The target is nuclear transport factor 2 from the Saprolegniaceae, possibly a single domain of the protein, and its partner is a 94-residue minibinder.

Target sequence: MSAQDIGNAFIGHYYTTFDGNRAALASLYSDRSTLSFDKDTFQGTQAILEKLSKLPSTQHRVDTTVIQPSVSDNAILIVVTGKLVIDGGNPLQFAQTFQLVAHAPGQFYIHNDFFSLIYG

Starting binder: SREERRRRLEEEQQRYLNEFSEALQSGDRERQERVVEEVWEKYGGVLGEEDEELIEAFENMREVIKRGEPPSPQAVFVFALLLYLYRIKELRTQ

The target's site combines a helical face (including Asp5, Ile6, Ala9, Phe10, His13, Ala24 and Ser27), the terminal Met1, and a strand-and-loop segment from His103 to Tyr109. All structures and outcomes here are computed, and none has been measured. Each round makes substitutions in the current lead, the best binder so far, and is compared with it.

## Round 1

Binder Asn60, in helix 3, has no lasting contact with the target. What does Asn60→Asp do?

The modelled interaction gets weaker. Asp60 also stays clear of the target, so contacts do not explain the loss.

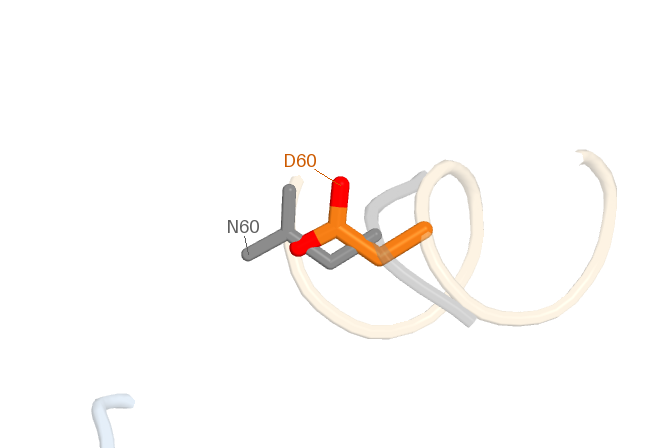
Asn60→Asp, with no target residue near enough to draw; close-ups show old side chains in gray, new ones in orange and target residues in blue. Each close-up shows one of several predicted models, with close polar atoms joined by dashes; the text follows the consensus of the predictions, so the two can differ.

## Round 2

Binder Leu17, Leu54 and Val76 touch target His13, Met1 and Ser27 respectively, while Tyr84 lies against target Asp5, Asn8 and Ala9. How do Leu17→Asn, Leu54→Ile, Val76→Ser and Tyr84→Phe fare together?

The modelled interaction becomes much weaker, with no reliable placement of the binder. Trading two nonpolar contacts for polar side chains may contribute, but no substitution is isolated.

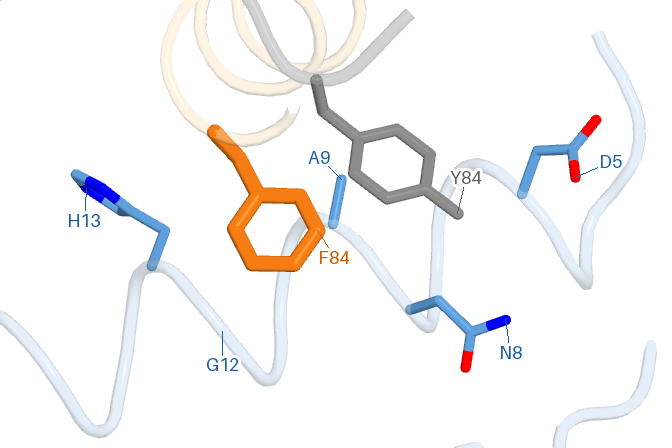
Tyr84→Phe beside target Asp5, Asn8 and Ala9.

## Round 3

Binder Leu17 meets target His13, Glu53 meets Pro105, and Val78 meets Gln107; binder Gln74 rests on target His103, Gln107 and Phe108. What follows from Leu17→Tyr, Glu53→Gln, Gln74→Pro and Val78→Glu?

A far weaker modelled interaction results, and the pose is uncertain. Proline removes an amide and glutamate puts charge at a nonpolar contact, either of which could disturb helix 4's fit.

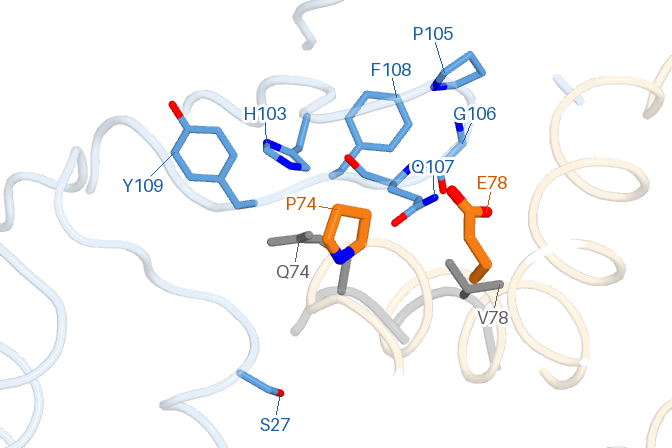
Gln74→Pro and Val78→Glu laid onto the earlier pose, near target His103, Gln107 and Phe108.

## Round 4

Gln74→Asn shortens the binder side chain touching target His103, Gln107 and Phe108 by one carbon. Does that matter?

The modelled interaction gets much weaker, leaving no dependable pose. Since the amide is retained, glutamine's reach is probably part of what suits this spot.

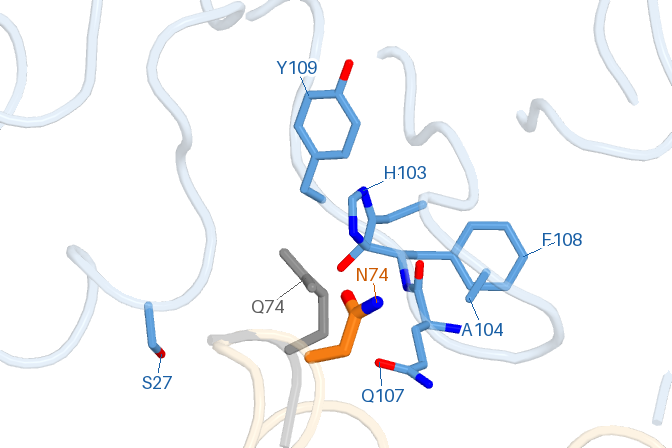
Gln74→Asn laid onto the earlier pose, near target His103, Gln107 and Phe108.

## Round 5

Binder Pro70 has no stable target contact, and Pro73 grazes target Ser27. Binder Gln74 faces the target's strands and Tyr84 its first helix. What about Pro70→Phe, Pro73→Leu, Gln74→Pro and Tyr84→Phe?

The binder loses its defined position, and the modelled interaction is far weaker. Rearranging prolines may reshape the start of helix 4, though the cause cannot be singled out.

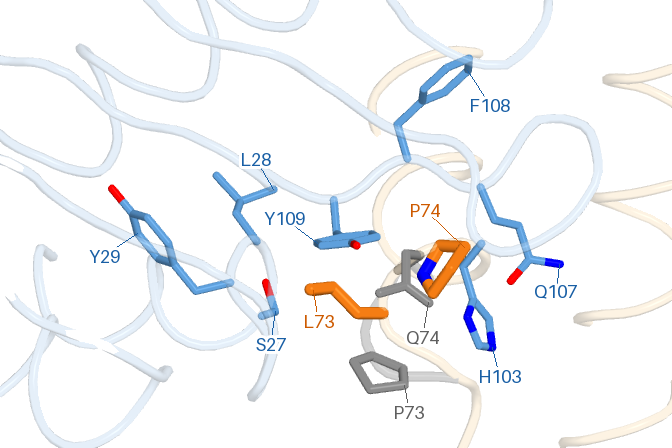
Gln74→Pro and Pro73→Leu laid onto the earlier pose, near target Ser27, His103 and Phe108.

## Round 6

Binder Asp51 hydrogen-bonds to the backbone of target Met1, which binder Leu54 also touches. Binder Gln74 sits on the target's strands, and Ala80 against target His13. How does the lead respond to Asp51→Asn, Leu54→Arg, Gln74→Met and Ala80→Val?

Its modelled interaction weakens sharply, and no trustworthy pose emerges. Charge beside Met1's nonpolar side chain, crowding at His13 and the lost glutamine are all plausible causes.

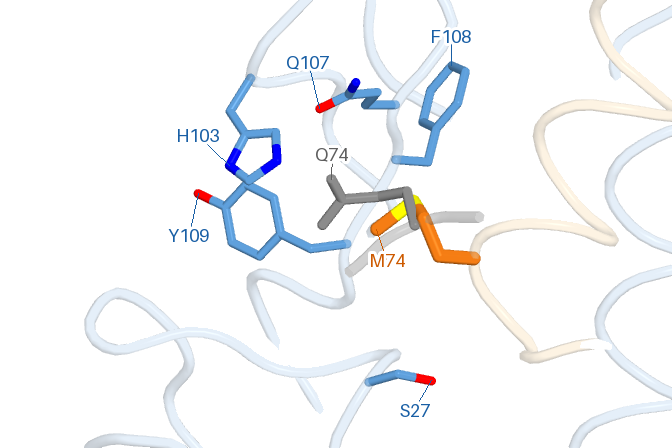
Gln74→Met beside target His103, Gln107 and Phe108.

## Round 7

Binder Asn18, in helix 1, makes no persistent target contact. What is the effect of Asn18→Asp?

The modelled interaction gets stronger, and this variant becomes the current lead. Asp18 makes no lasting contact either, so the interface offers no explanation.

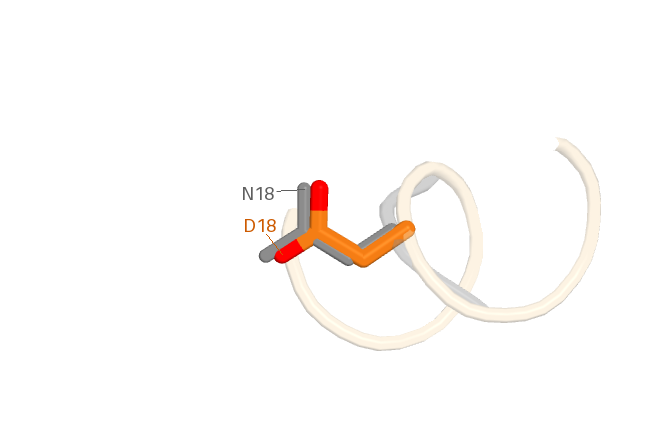
Asn18→Asp, with no target residue near enough to draw.

## Round 8

Binder Glu53 leans on target Pro105, which Glu56 only brushes. Binder Pro73 skims target Ser27, and Ala80 touches His13. What comes of Glu53→Val, Glu56→Tyr, Pro73→Leu and Ala80→Ser?

The modelled interaction is much weaker, with the docking unresolved. Valine and serine favor helices less than the residues they replace, which might unsettle the binding face.

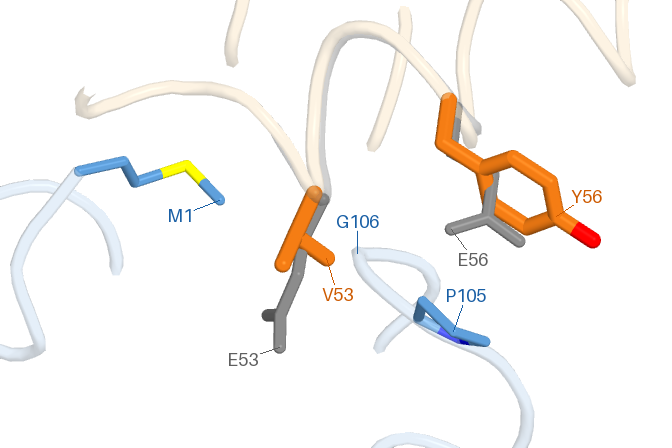
Glu53→Val and Glu56→Tyr laid onto the earlier pose, near target Pro105 and Gly106.

## Round 9

Binder Leu81, in helix 4, nestles against target Met1 and Ile6. Target Asp5 is nearby. How does Leu81→Arg fare?

This substitution alone makes the modelled interaction far weaker, without a credible pose. The spot probably needs a well-fitted nonpolar side chain, and the nearby acid seems not to compensate for burying a charge.

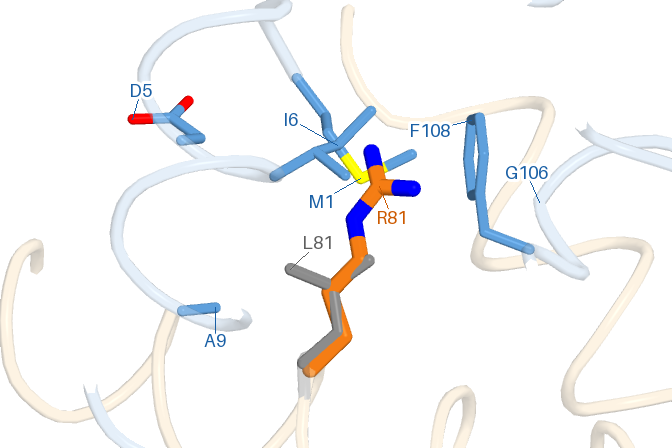
Leu81→Arg laid onto the earlier pose, near target Met1, Asp5 and Ile6.

## Round 10

Binder Leu17 now just grazes target His13. Binder Glu53 touches target Pro105, Val76 touches Ser27, and Tyr84 covers Asp5, Asn8 and Ala9. What happens with Leu17→Phe, Glu53→Gln, Val76→Ile and Tyr84→Arg?

No convincing pose remains, and the modelled interaction gets much weaker. Arginine may be a poor replacement for tyrosine's flat ring, but the other substitutions could also be responsible.

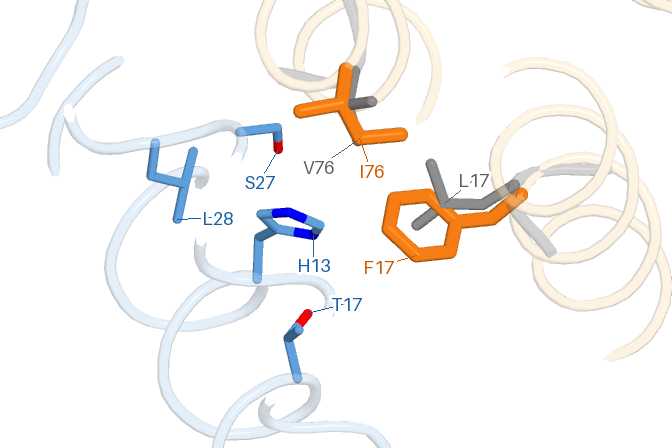
Leu17→Phe and Val76→Ile laid onto the earlier pose, near target His13 and Ser27.

## Round 11

Binder Ser21 and Asn60 lack stable target contacts, Ser72 hydrogen-bonds to target Gln107, and Ile88 brushes target Asp5. What do Ser21→Tyr, Asn60→Asp, Ser72→Ala and Ile88→Lys do together?

They give a stronger modelled interaction, and all four join Asp18 in the current lead. Binder Tyr21 reaches target Ala24, while Lys88 lies against target Asp5 and forms a salt bridge with it. Binder Asp60 and Ala72 only skim target Gln107, and the hydrogen bond is gone. The ring contact and charge pair likely account for the gain, though neither is tested alone. Asp60 is carried along despite its loss in round 1.

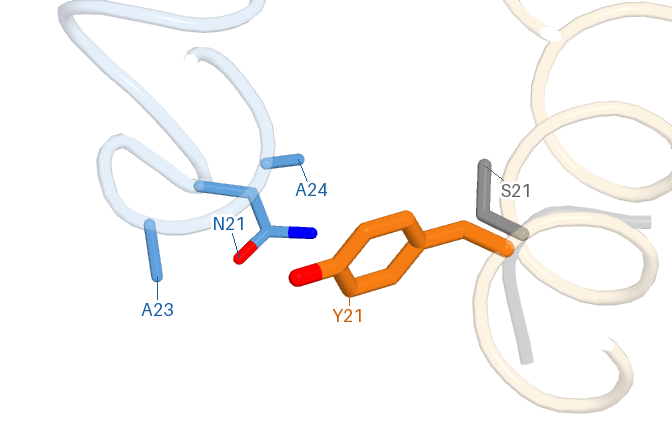
Ser21→Tyr beside target Asn21, Ala23 and Ala24.

## Round 12

Binder Gln74 now touches target His103 and Gln107, and Phe77 sits among target Ile6, Ala9, Phe10, Leu28 and Phe108. Binder Leu81 and Leu85 share target Met1, also meeting Ile6 and Asp5 respectively. How do Gln74→Lys, Phe77→Met, Leu81→Ile and Leu85→Phe fare?

The modelled interaction gets far weaker. Binder Lys74 adds target Phe108 and Tyr109, and Ile81 and Val78 gain target Gly106. However, binder Met77 loses target Ile6 and Ala9, Phe85 loses Met1, and Lys88 stops packing against Asp5. The hydrogen bonds from binder Glu50 and Asp51 to target Met1 also vanish. Contacts gained near the strands apparently cannot replace the hold on the target's first helix and terminus.

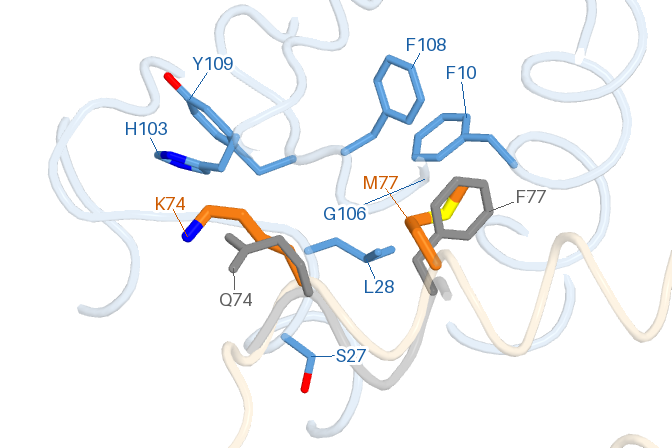
Phe77→Met and Gln74→Lys near target Phe10, Leu28, His103 and Phe108.

## Round 13

Binder Tyr21 rests on target Ala24. Binder Asp51, Leu54 and Leu81 surround target Met1, with Leu81 also reaching Ile6. What is the result of Tyr21→Lys, Asp51→Asn, Leu54→Ala and Leu81→Phe?

The modelled interaction turns much weaker and the binder's placement unclear. Shrinking one leucine while enlarging the other may spoil the fit around Met1, among other possibilities.

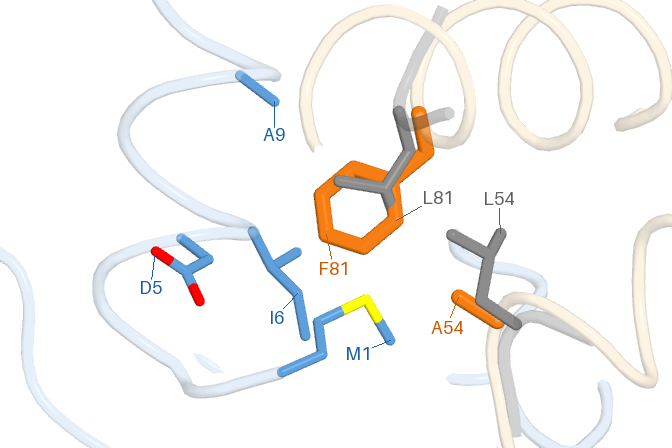
Leu81→Phe and Leu54→Ala laid onto the earlier pose, near target Met1 and Ile6.

## Round 14

Binder Tyr21 touches target Ala24, Gln74 touches His103 and Gln107, and Val76 touches Ser27. Binder Trp40, in helix 2, has no lasting target contact. What about Tyr21→Phe, Trp40→Phe, Gln74→Pro and Val76→Ile?

The modelled interaction gets weaker. Binder Phe21 adds target Ala23, Ile76 keeps Ser27, and Phe40 stays away. Binder Pro74 trades target His103 for Phe108, while Pro73 slips off target Ser27. A shift at the start of helix 4 may be the cost, although a proline at 74 evidently can still allow a pose.

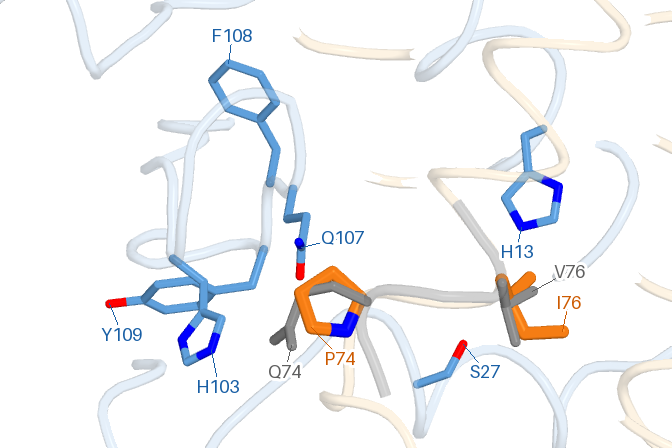
Gln74→Pro and Val76→Ile near target Ser27, Gln107 and Phe108.

## Round 15

Binder Gln14 brushes target Thr16, Tyr21 lies on Ala24, Asp51 hydrogen-bonds to Met1, and Lys88 pairs with Asp5. What do Gln14→Met, Tyr21→Glu, Asp51→Glu and Lys88→Ala produce?

The result is a weaker modelled interaction. Binder Met14 still brushes target Thr16, Glu21 merely skims His13, Asn21 and Ala24, and Glu51 grazes Met1 without the hydrogen bond. Binder Ala88 loses target Asp5 altogether. These losses fit the reading of round 11, without showing which matters most.

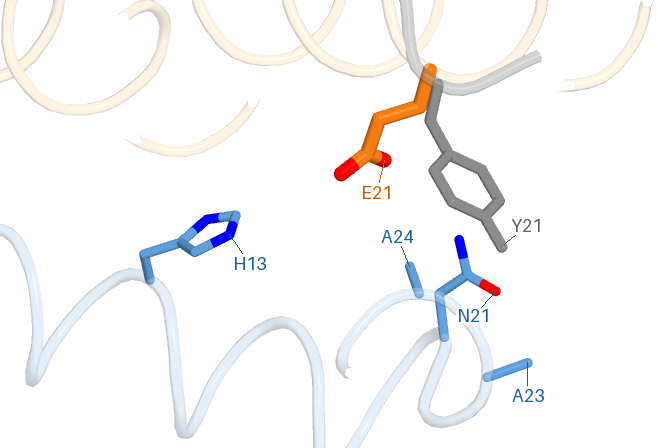
Tyr21→Glu beside target His13, Asn21 and Ala24.

## Round 16

Binder Ala57 lies against target Gly106 and Gln107, and Pro73 against Ser27. Binder Phe77 fills the nonpolar patch around target Phe10, and Tyr84 covers target Asp5, Asn8 and Ala9. How do Ala57→Ile, Pro73→Arg, Phe77→Met and Tyr84→Arg fare?

With a far weaker modelled interaction, the binder finds no settled pose. Removing both rings while adding bulk at a close contact could explain this.

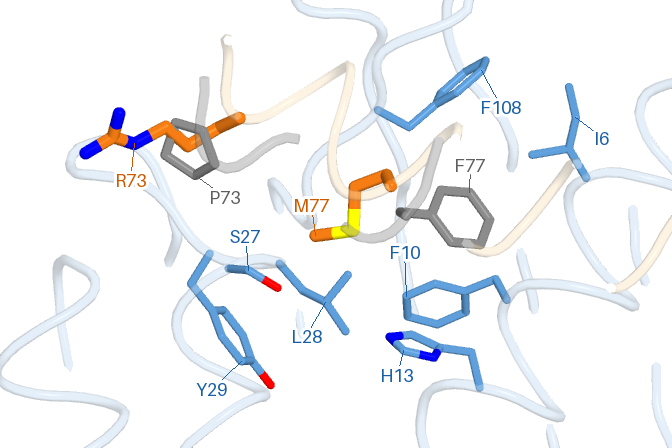
Phe77→Met and Pro73→Arg laid onto the earlier pose, near target Phe10, Ser27 and Phe108.

## Round 17

Binder Glu50 makes a backbone hydrogen bond with target Met1. Binder Phe77 occupies the patch around target Phe10, Ala80 touches His13, and Lys88 pairs with Asp5. What follows from Glu50→Tyr, Phe77→Trp, Ala80→Glu and Lys88→Leu?

The modelled interaction gets much weaker, and the pose cannot be trusted. Tryptophan and glutamate may overfill their spaces, and leucine cannot form a salt bridge.

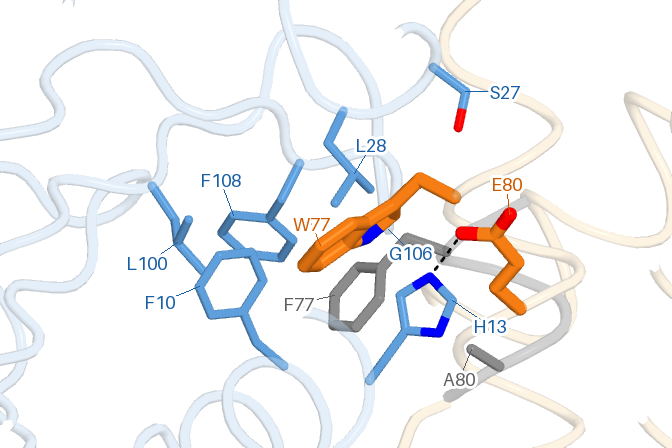
Phe77→Trp and Ala80→Glu near target Phe10, His13 and Phe108.

## What the target wants

The best design comes from round 11 and carries Asn18→Asp, Ser21→Tyr, Asn60→Asp, Ser72→Ala and Ile88→Lys. Its modelled interaction is far stronger than the starting binder's, and its interface is predicted with confidence.

Final binder: SREERRRRLEEEQQRYLDEFYEALQSGDRERQERVVEEVWEKYGGVLGEEDEELIEAFEDMREVIKRGEPPAPQAVFVFALLLYLYRKKELRTQ

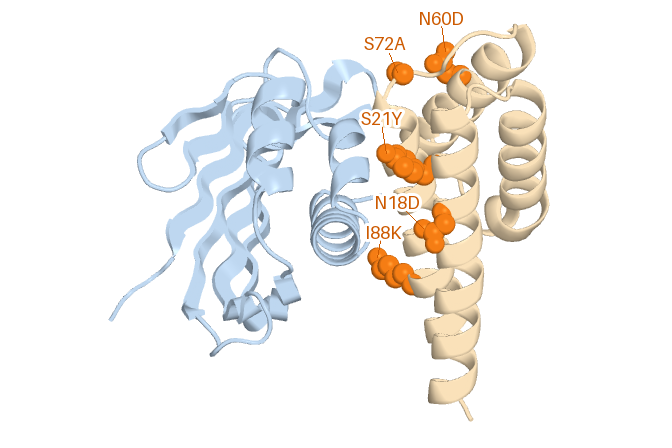
The final complex, with the target pale blue, the binder pale orange and the side chains that differ from the start as orange spheres.

The predictions favor an interface carried by binder helix 4. Single substitutions give the clearest support to Gln74, against target His103 and Gln107, and nonpolar Leu81, against target Met1 and Ile6.

Grouped substitutions, which are less decisive, favor binder Phe77 in the patch around target Phe10 and Phe108, Tyr84 along the target's first helix, and small alanines at 57 and 80. They also favor enclosing target Met1 with binder Leu54, Leu85 and hydrogen bonds from Glu50 and Asp51. At the edges, an aromatic binder residue 21 suits target Ala24, and a positive residue 88 suits target Asp5. Binder Asp18 is favored for reasons the contacts do not reveal.

The predictions argue against shortening binder Gln74 or putting a charge at 81 and, more tentatively, against resizing Phe77 or giving up the hold on target Met1 for contacts elsewhere.